User: A phenylalanine on a strand of the LppA-like lipoprotein from Frigoribacterium faces the last helix of a designed minibinder. How do mutations in this binder affect the pairing?
Target: MRADRAARAATLAVVAVTSLGGCSTVGLSNSTSATPVVSQQTLAEIKPVVKGIEQEVAAFVPLDLVAGEVYSAGGSISDCAPGAVSWGSHTAVPVSRPPDLDELTAELRARWSRAGDFEVDLTEGSTQEPRLILRSPVLGDYYVEMIEESLQVASFSTCFAYDEERDGYAWEIFAE
Starting binder: MIKYLENPEMLILYKQNPDFQKEFEEIMEKGDEDEEKQKKKMEKLFKKYRDKMTPKQRISAHFFYMALFGR

Co-folded model of the target and the binder:
């Protein structure tokens, strides 16, 4: 009798609850680990990683298609979790004609040193034009598509814990 | 809420079009509006000013739309 209740008390510890185990009944595992991995990197550490990857991807535009000066800038911060943000930047390569994104994707898979770190998704964007998405939970997401007469690589960092004293105030951080 | 003030092409667009800047900042400032309304207001704003934008400015505006709504 007491041993059974002690065993049930241990079961109740497991019960803690459905938040531990019974969660399968409530589908806590279905929350897709909504607790995102929030990087403890600083903004100063995040920027060069994102811009570096962005530039690596932009360099896959065939050189014979490049039709003008490359435009590159940062300047977005967007919320991604409580107390955490994603830093965004972009590079636009003016082109004489749209690169074939199937070919560009194949070249990235074959020759890009980071290809194994990214999930690669070639699809249609909101404008029904081809869009390549490179996704990494730790390196960020990189969107490749034609905008105006340029191939844009739009980059968004992994979610990181933003701190105004460490990282600067919003009016100070949109450049770069 | 985080502001977008330092993108060079957006800053040029703001200086050239004070009404665009005002409308953009009103949309950016979160109120009680739901995100879908905010998204549609931004789309309408960009269409309204499209012919006053350079290609670089249209690219930058699209990037900011992605940052806000379309990742």
């Amino acid at each position: 009798m007491r041993a059974d209740r002690a065993a049930r008390a241990a079961t109740l510890a497991v019960v803690a609850v459905t938040s531990l185990g019974g969660c399968s009944t409530v589908g806590l595992s279905n929350s897709t680990s909504a607790t995102p991995v929030v990087s403890q990197q600083t903004l100063a550490e995040i920027k060069p990683v994102v811009k570096g990857i962005e530039q690596e991807v932009a360099a896959f535009v065939p050189l014979d298609l490049v039709a003008g000066e490359v435009y590159s800038a940062g300047g977005s911060i967007s919320d991604c979790a409580p107390g955490a943000v994603s830093w965004g930047s972009h590079t636009a390569v003016p082109v004489s004609r749209p690169p074939d994104l199937d070919e560009l994707t194949a070249e990235l898979r074959a020759r890009w040193s980071r290809a194994g770190d990214f999930e690669v998704d070639l699809t249609e964007g909101s404008t029904q034009e081809p869009r390549l998405i490179l996704r990494s939970p730790v390196l960020g997401d990189y969107y490749v598509e034609m905008i105006e007469e340029s191939l844009q690589v739009a980059s968004f960092s992994t979610c990181f814990a933003y701190d105004e004293e460490r990282d600067g105030y919003a009016w100070e951080i949109f450049a770069e | 809420m985080i502001k977008y003030l330092e993108n060079p092409e957006m800053l040029i667009l703001y200086k050239q079009n004070p009404d665009f800047q005002k409308e953009f900042e009103e949309i950016m400032e979160k109120g009680d509006e739901d995100e879908e309304k905010q998204k549609k207001k931004m789309e309408k704003l960009f269409k309204k000013y499209r012919d006053k934008m350079t290609p670089k400015q249209r690219i930058s505006a699209h990037f900011f739309y992605m940052a806000l709504f379309g990742r």

Reply: Every structure and outcome here is a model's prediction, not an assay result. That phenylalanine is the target's F156, and the binder's fourth helix lies across the sheet carrying it. The binder's N-terminal strand sits by target F174. Each mutant is compared with the incumbent, the best design so far.

User: What does K3Q/F63I do?

Reply: It is expected to hurt badly. Binder F63 spreads over target S76, G88, S89, H90 and F156, whereas isoleucine keeps only S89 and H90. Q3 merely grazes target F174, and the binder shifts. A broad ring probably covers this patch better than a short branched chain, though K3Q may contribute.

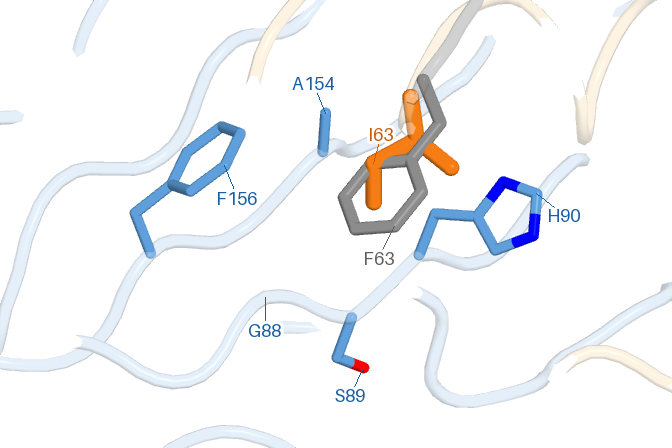
F63I near target G88, S89, H90 and F156, with the old binder overlaid on the new pose, the old side chain gray, the new one orange and the target blue. Each close-up shows one of several predicted models, with close polar atoms joined by dashes; the text counts only contacts that most of the models share.

User: And K3R/N7D/R58K?

Reply: Predicted binding is about unchanged. D7 keeps hydrogen bonds to target Y71 and G74 and adds H90. K58 loses the salt bridge to target E148, while R3 rests on target W171 near the like-charged R8. Gains and losses may cancel.

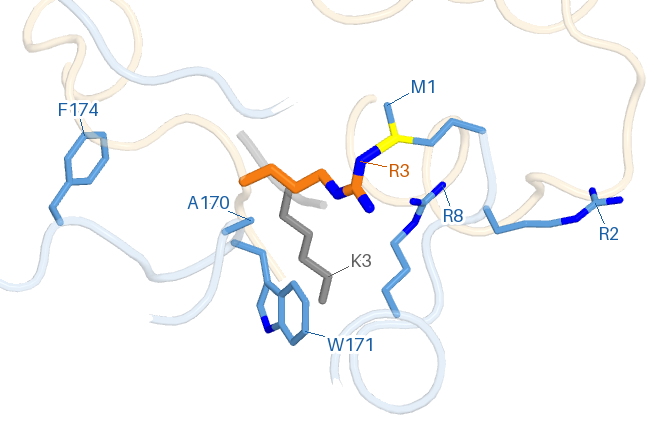
K3R beside target R8, W171 and F174.

User: How about E9Y/H62Y/R71M?

Reply: It ranks far lower, and the model cannot place the binder reliably. Originally, E9 lies against target Y71, H62 hydrogen-bonds to target E145, and R71 to target S78. With no dependable new contacts, the cause stays open.

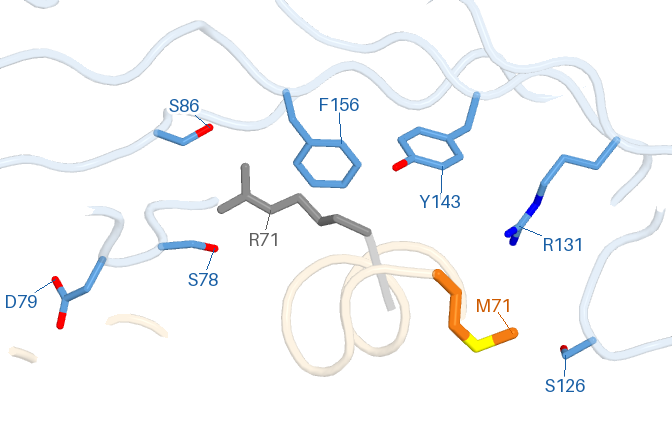
R71M near target S78, Y143 and F156.

User: What about Y4H/E6I/I59N?

Reply: These are predicted to destabilize the complex. I59, on the fourth helix, fits against target A92, I147 and E148; asparagine keeps only I147 of those, adding a backbone bond to Q152. H4 makes no lasting contact, and I6 stays on target F174. A polar side chain may suit the greasy spot at 59 poorly.

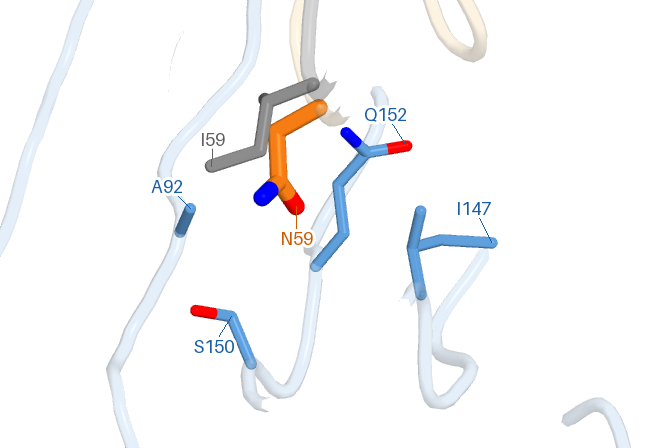
I59N among target A92, I147 and Q152, with the old binder overlaid on the new pose.

User: And Y4H/E6I/F64L?

Reply: It ranks level with the incumbent. The binder shifts, and L64 gives up the phenylalanine's contact with target G75 at no evident cost. Since Y4H/E6I is tolerated here, I59N becomes the likelier cause of the previous drop.

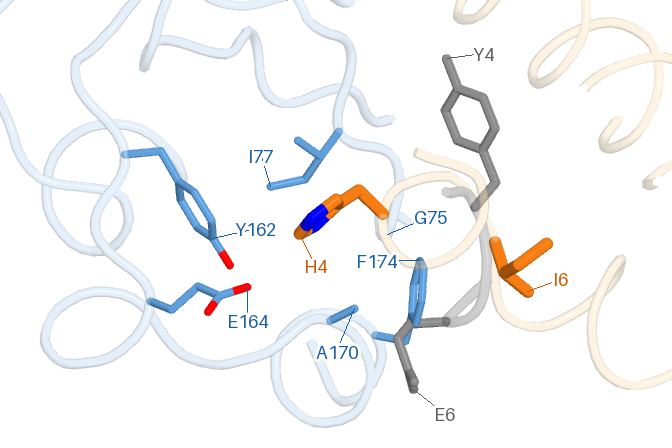
E6I and Y4H near target G75, I77 and F174, with the old binder overlaid on the new pose.

User: What happens with I2V/Y4M/R71P?

Reply: Little change in affinity is expected. V2 loosens its hold on target F174, while M4 pairs its backbone with target W171. At the C-terminus, proline still lies on target Y143 and F156 and bonds through its backbone to R131, so the arginine's charge looks dispensable.

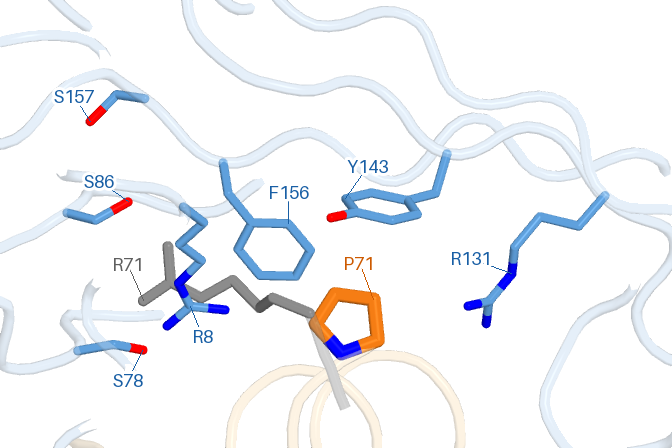
R71P beside target R131, Y143 and F156.

User: And R58H/M66P, both in the fourth helix?

Reply: Predicted binding is much weaker, and no trustworthy pose emerges. The mutations remove R58's salt bridge to target E148 and the methionine covering target Y143, A154 and F156. That bridge is lost harmlessly in the R58K mutant, so the helix-breaking proline is the likelier problem.

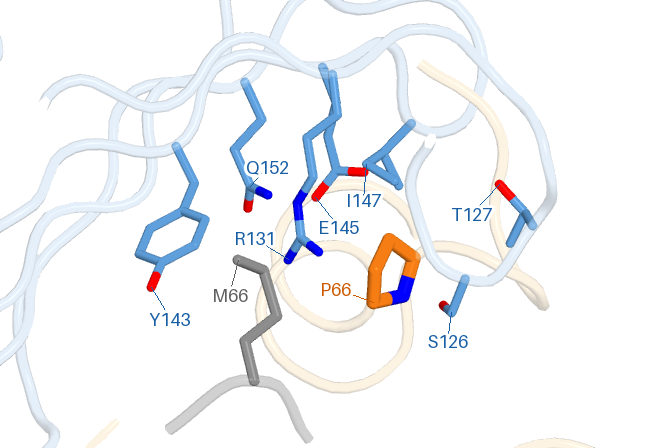
M66P near target Y143, E145 and I147, with the mutant overlaid on the earlier pose.

User: How does Y4R/L5Y/R71K fare?

Reply: It is expected neither to help nor to hurt. R4 and Y5 only brush the target around G75 and I173. Like proline, K71 stays on target Y143 and F156, again suggesting some freedom at the binder's tip.

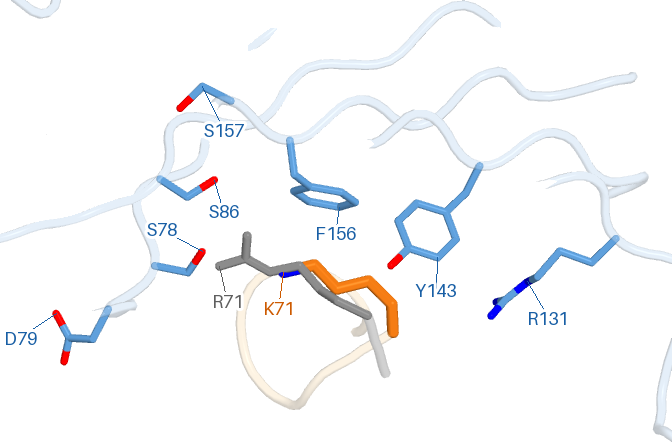
R71K beside target R131, Y143 and F156.

User: What about E9L/F64Y?

Reply: The pair is expected to reduce affinity. L9, in the first helix, leaves target Y71. Y64 gains a hydrogen bond to the backbone of target G75, but the binder moves and N7 loses its bonds to target Y71 and G74. The new bond may not repay those losses.

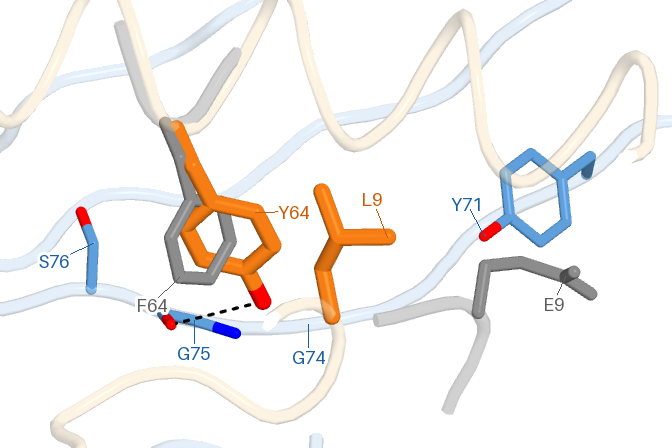
F64Y and E9L near target Y71, G75 and S76.

User: And E6D/I59Y/F63Q?

Reply: This mutant ranks lower, despite new polar contacts: D6 with target K47, Y59 with target S150, and Q63 with target S76. Glutamine, however, no longer reaches target G88, S89 or F156. As with F63I, losing the ring plausibly matters, though neither mutant isolates it.

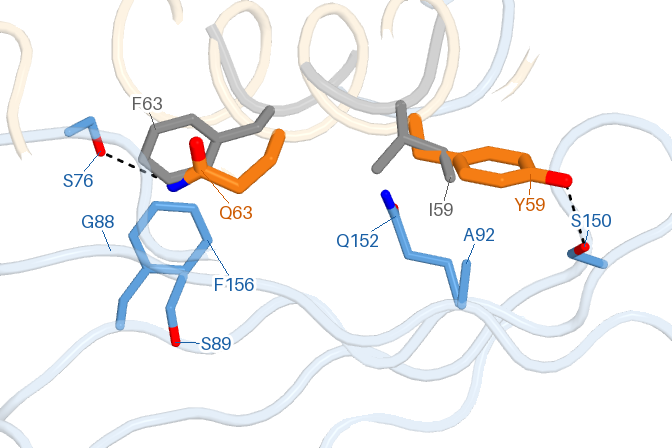
F63Q and I59Y near target S76, S150 and F156, with the old binder overlaid on the new pose.

User: What does Y4G/E6R/L11S do?

Reply: It is expected to enhance affinity, and becomes the incumbent. Where Y4 only skims the surface, G4 makes backbone hydrogen bonds with target I77 and A170. R6 trades contact with target F174 for backbone pairing with G75 and a salt bridge to E172. S11 bonds to the backbone of target F174, where leucine has no steady contact. Removing the bulky ring may let the binder's strand join the target's sheet, but the credit is shared.

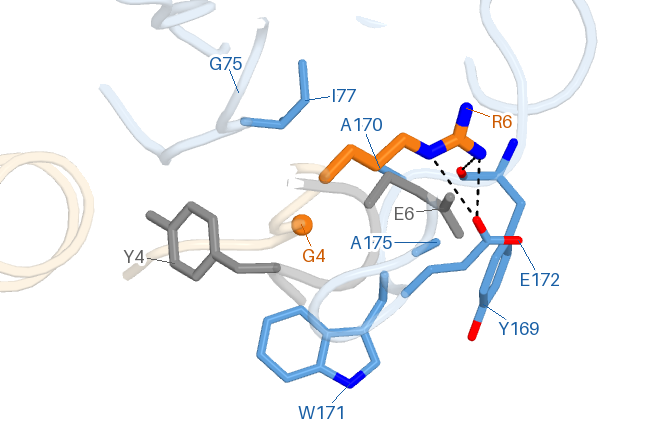
E6R and Y4G beside target G75, I77, A170 and E172.

User: From there, S11L/A67L?

Reply: Predicted binding is far weaker. L11 forfeits the bond to target F174. L67 adds target S76 to alanine's contact with F156, but the binder shifts and G4 unpairs from target I77. Leucine may be too large at 67, propping the helix away from the sheet.

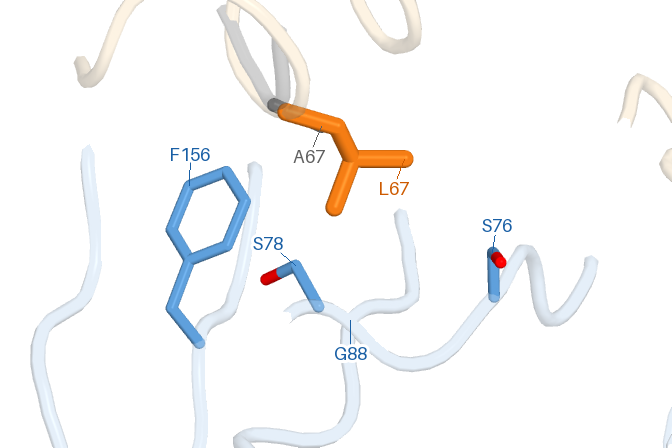
A67L near target S76 and F156, with the old binder overlaid on the new pose.

User: And K3E/G4Y/M66R?

Reply: They are predicted to destabilize the complex severely. K3 pairs with target I77 and forms a salt bridge to D79; glutamate loses both, perhaps repelled by that aspartate. Y4 still pairs with target I77, so glycine is not required for that bond. R66 gains a salt bridge to target E145, but leaves Y143 and A154 and approaches the positive R131.

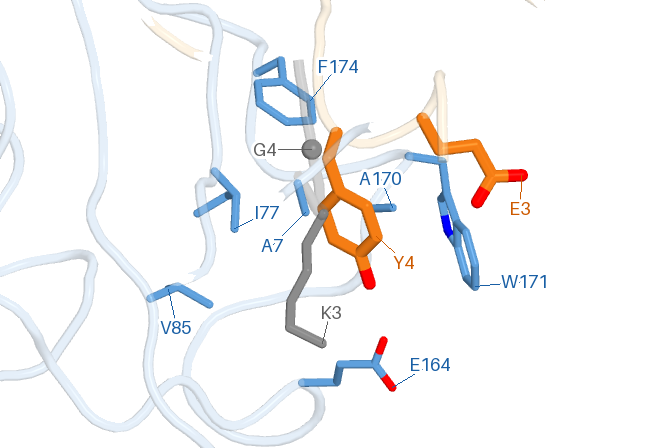
G4Y and K3E near target I77, V85 and A170.

User: How about I59V/R71P?

Reply: It ranks higher and takes over as the incumbent. Valine keeps target A92 and I147 and touches Q152 in place of E148, while P71 stays on target Y143 and F156. R71P appears earlier in a neutral mutant, so a snugger fit of the smaller valine may be responsible, though the contacts change little.

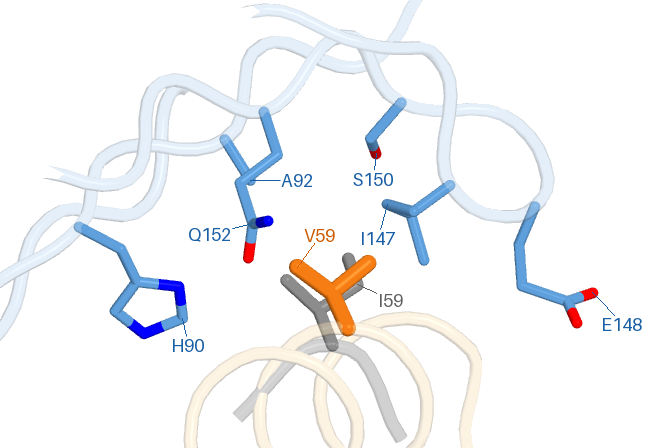
I59V among target A92, I147 and Q152.

User: What about K56F/H62F?

Reply: These are expected to hurt greatly, leaving no credible pose. In the incumbent, K56 lies on target Y71 and H62 on target I147. Both mutants with a larger ring at 62 fare this way, hinting at limited room, although each carries other mutations.

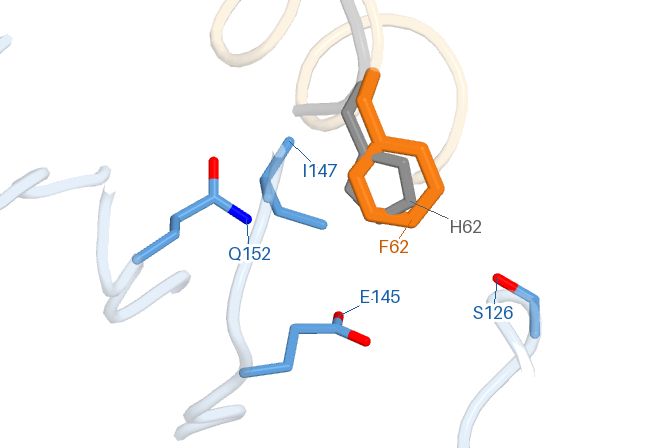
H62F near target E145 and I147, with the mutant overlaid on the earlier pose.

User: And L5Y/R50K?

Reply: Predicted binding is weaker. Y5 still touches target S76, and K50, in the third helix, retains the salt bridge to target E148. The contacts offer no clear explanation.

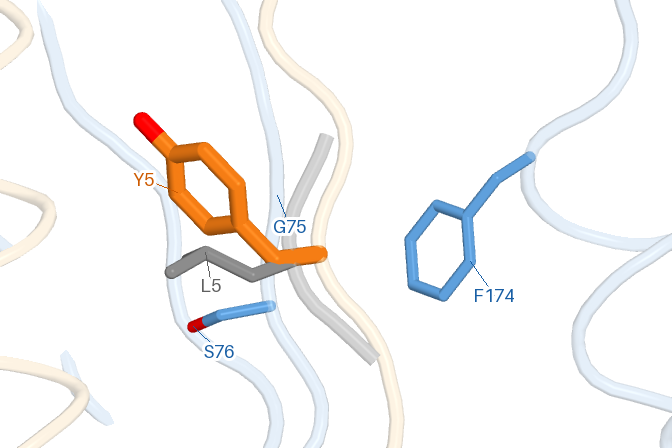
L5Y near target G75, S76 and F174.

User: What does N7D/Y14L/Q21K do?

Reply: It is expected to hurt. D7 keeps target Y71 and H90 but loses the bond to the G74 backbone, and the binder shifts. Positions 14 and 21 make no steady target contact before or after. Since N7D is tolerated in an earlier mutant, the cost may depend on the new strand pairing or come from the binder's own fold.

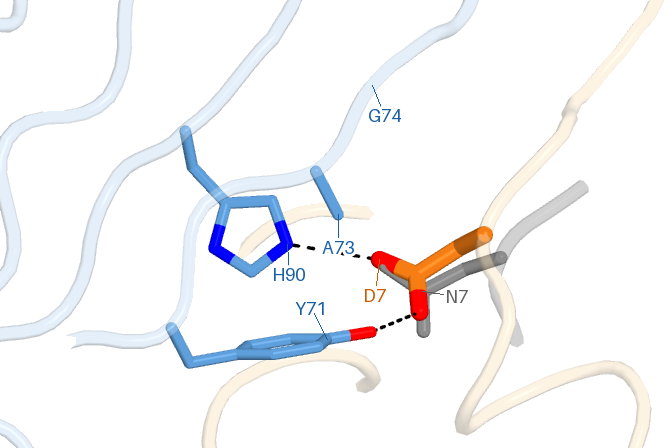
N7D beside target Y71, G74 and H90.

User: Which design is best overall?

Reply: The one carrying Y4G/E6R/L11S/I59V/R71P, which ranks far above the start and has a confidently predicted interface.
Final binder: MIKGLRNPEMSILYKQNPDFQKEFEEIMEKGDEDEEKQKKKMEKLFKKYRDKMTPKQRVSAHFFYMALFGP

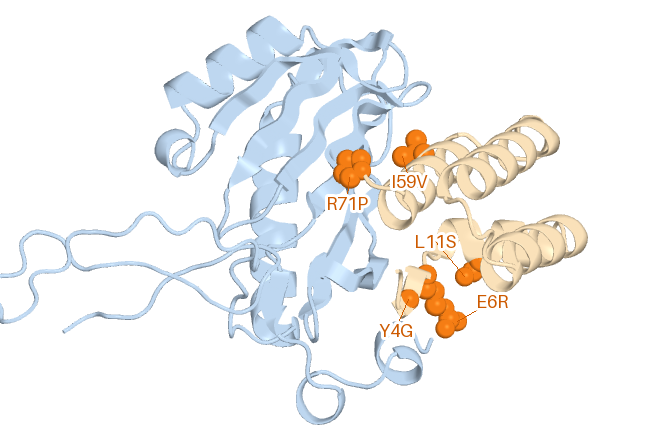
The whole final complex, with the target pale blue, the binder pale orange and side chains that differ from the start as orange spheres.

User: So what does this target want from a binder?

Reply: The predictions favor a strand and a helix working together. The binder's strand pairs its backbone with target G75, I77 and D79, with lysine at 3 facing D79, glycine at 4 and arginine at 6 by F174. Just beyond it, N7 bonds to target Y71, G74 and H90.

On the helix, they favor a compact hydrophobe at 59 against target A92 and I147, histidine at 62, phenylalanine at 63 over target G88 to H90 and F156, methionine at 66 by target Y143, and alanine at 67. Position 71 accepts proline, lysine or arginine.

With the caution that all these mutations come in combinations, they disfavor an acid at 3, asparagine or tyrosine at 59, larger rings at 62, losing the ring at 63, proline or arginine at 66, and extra bulk at 67.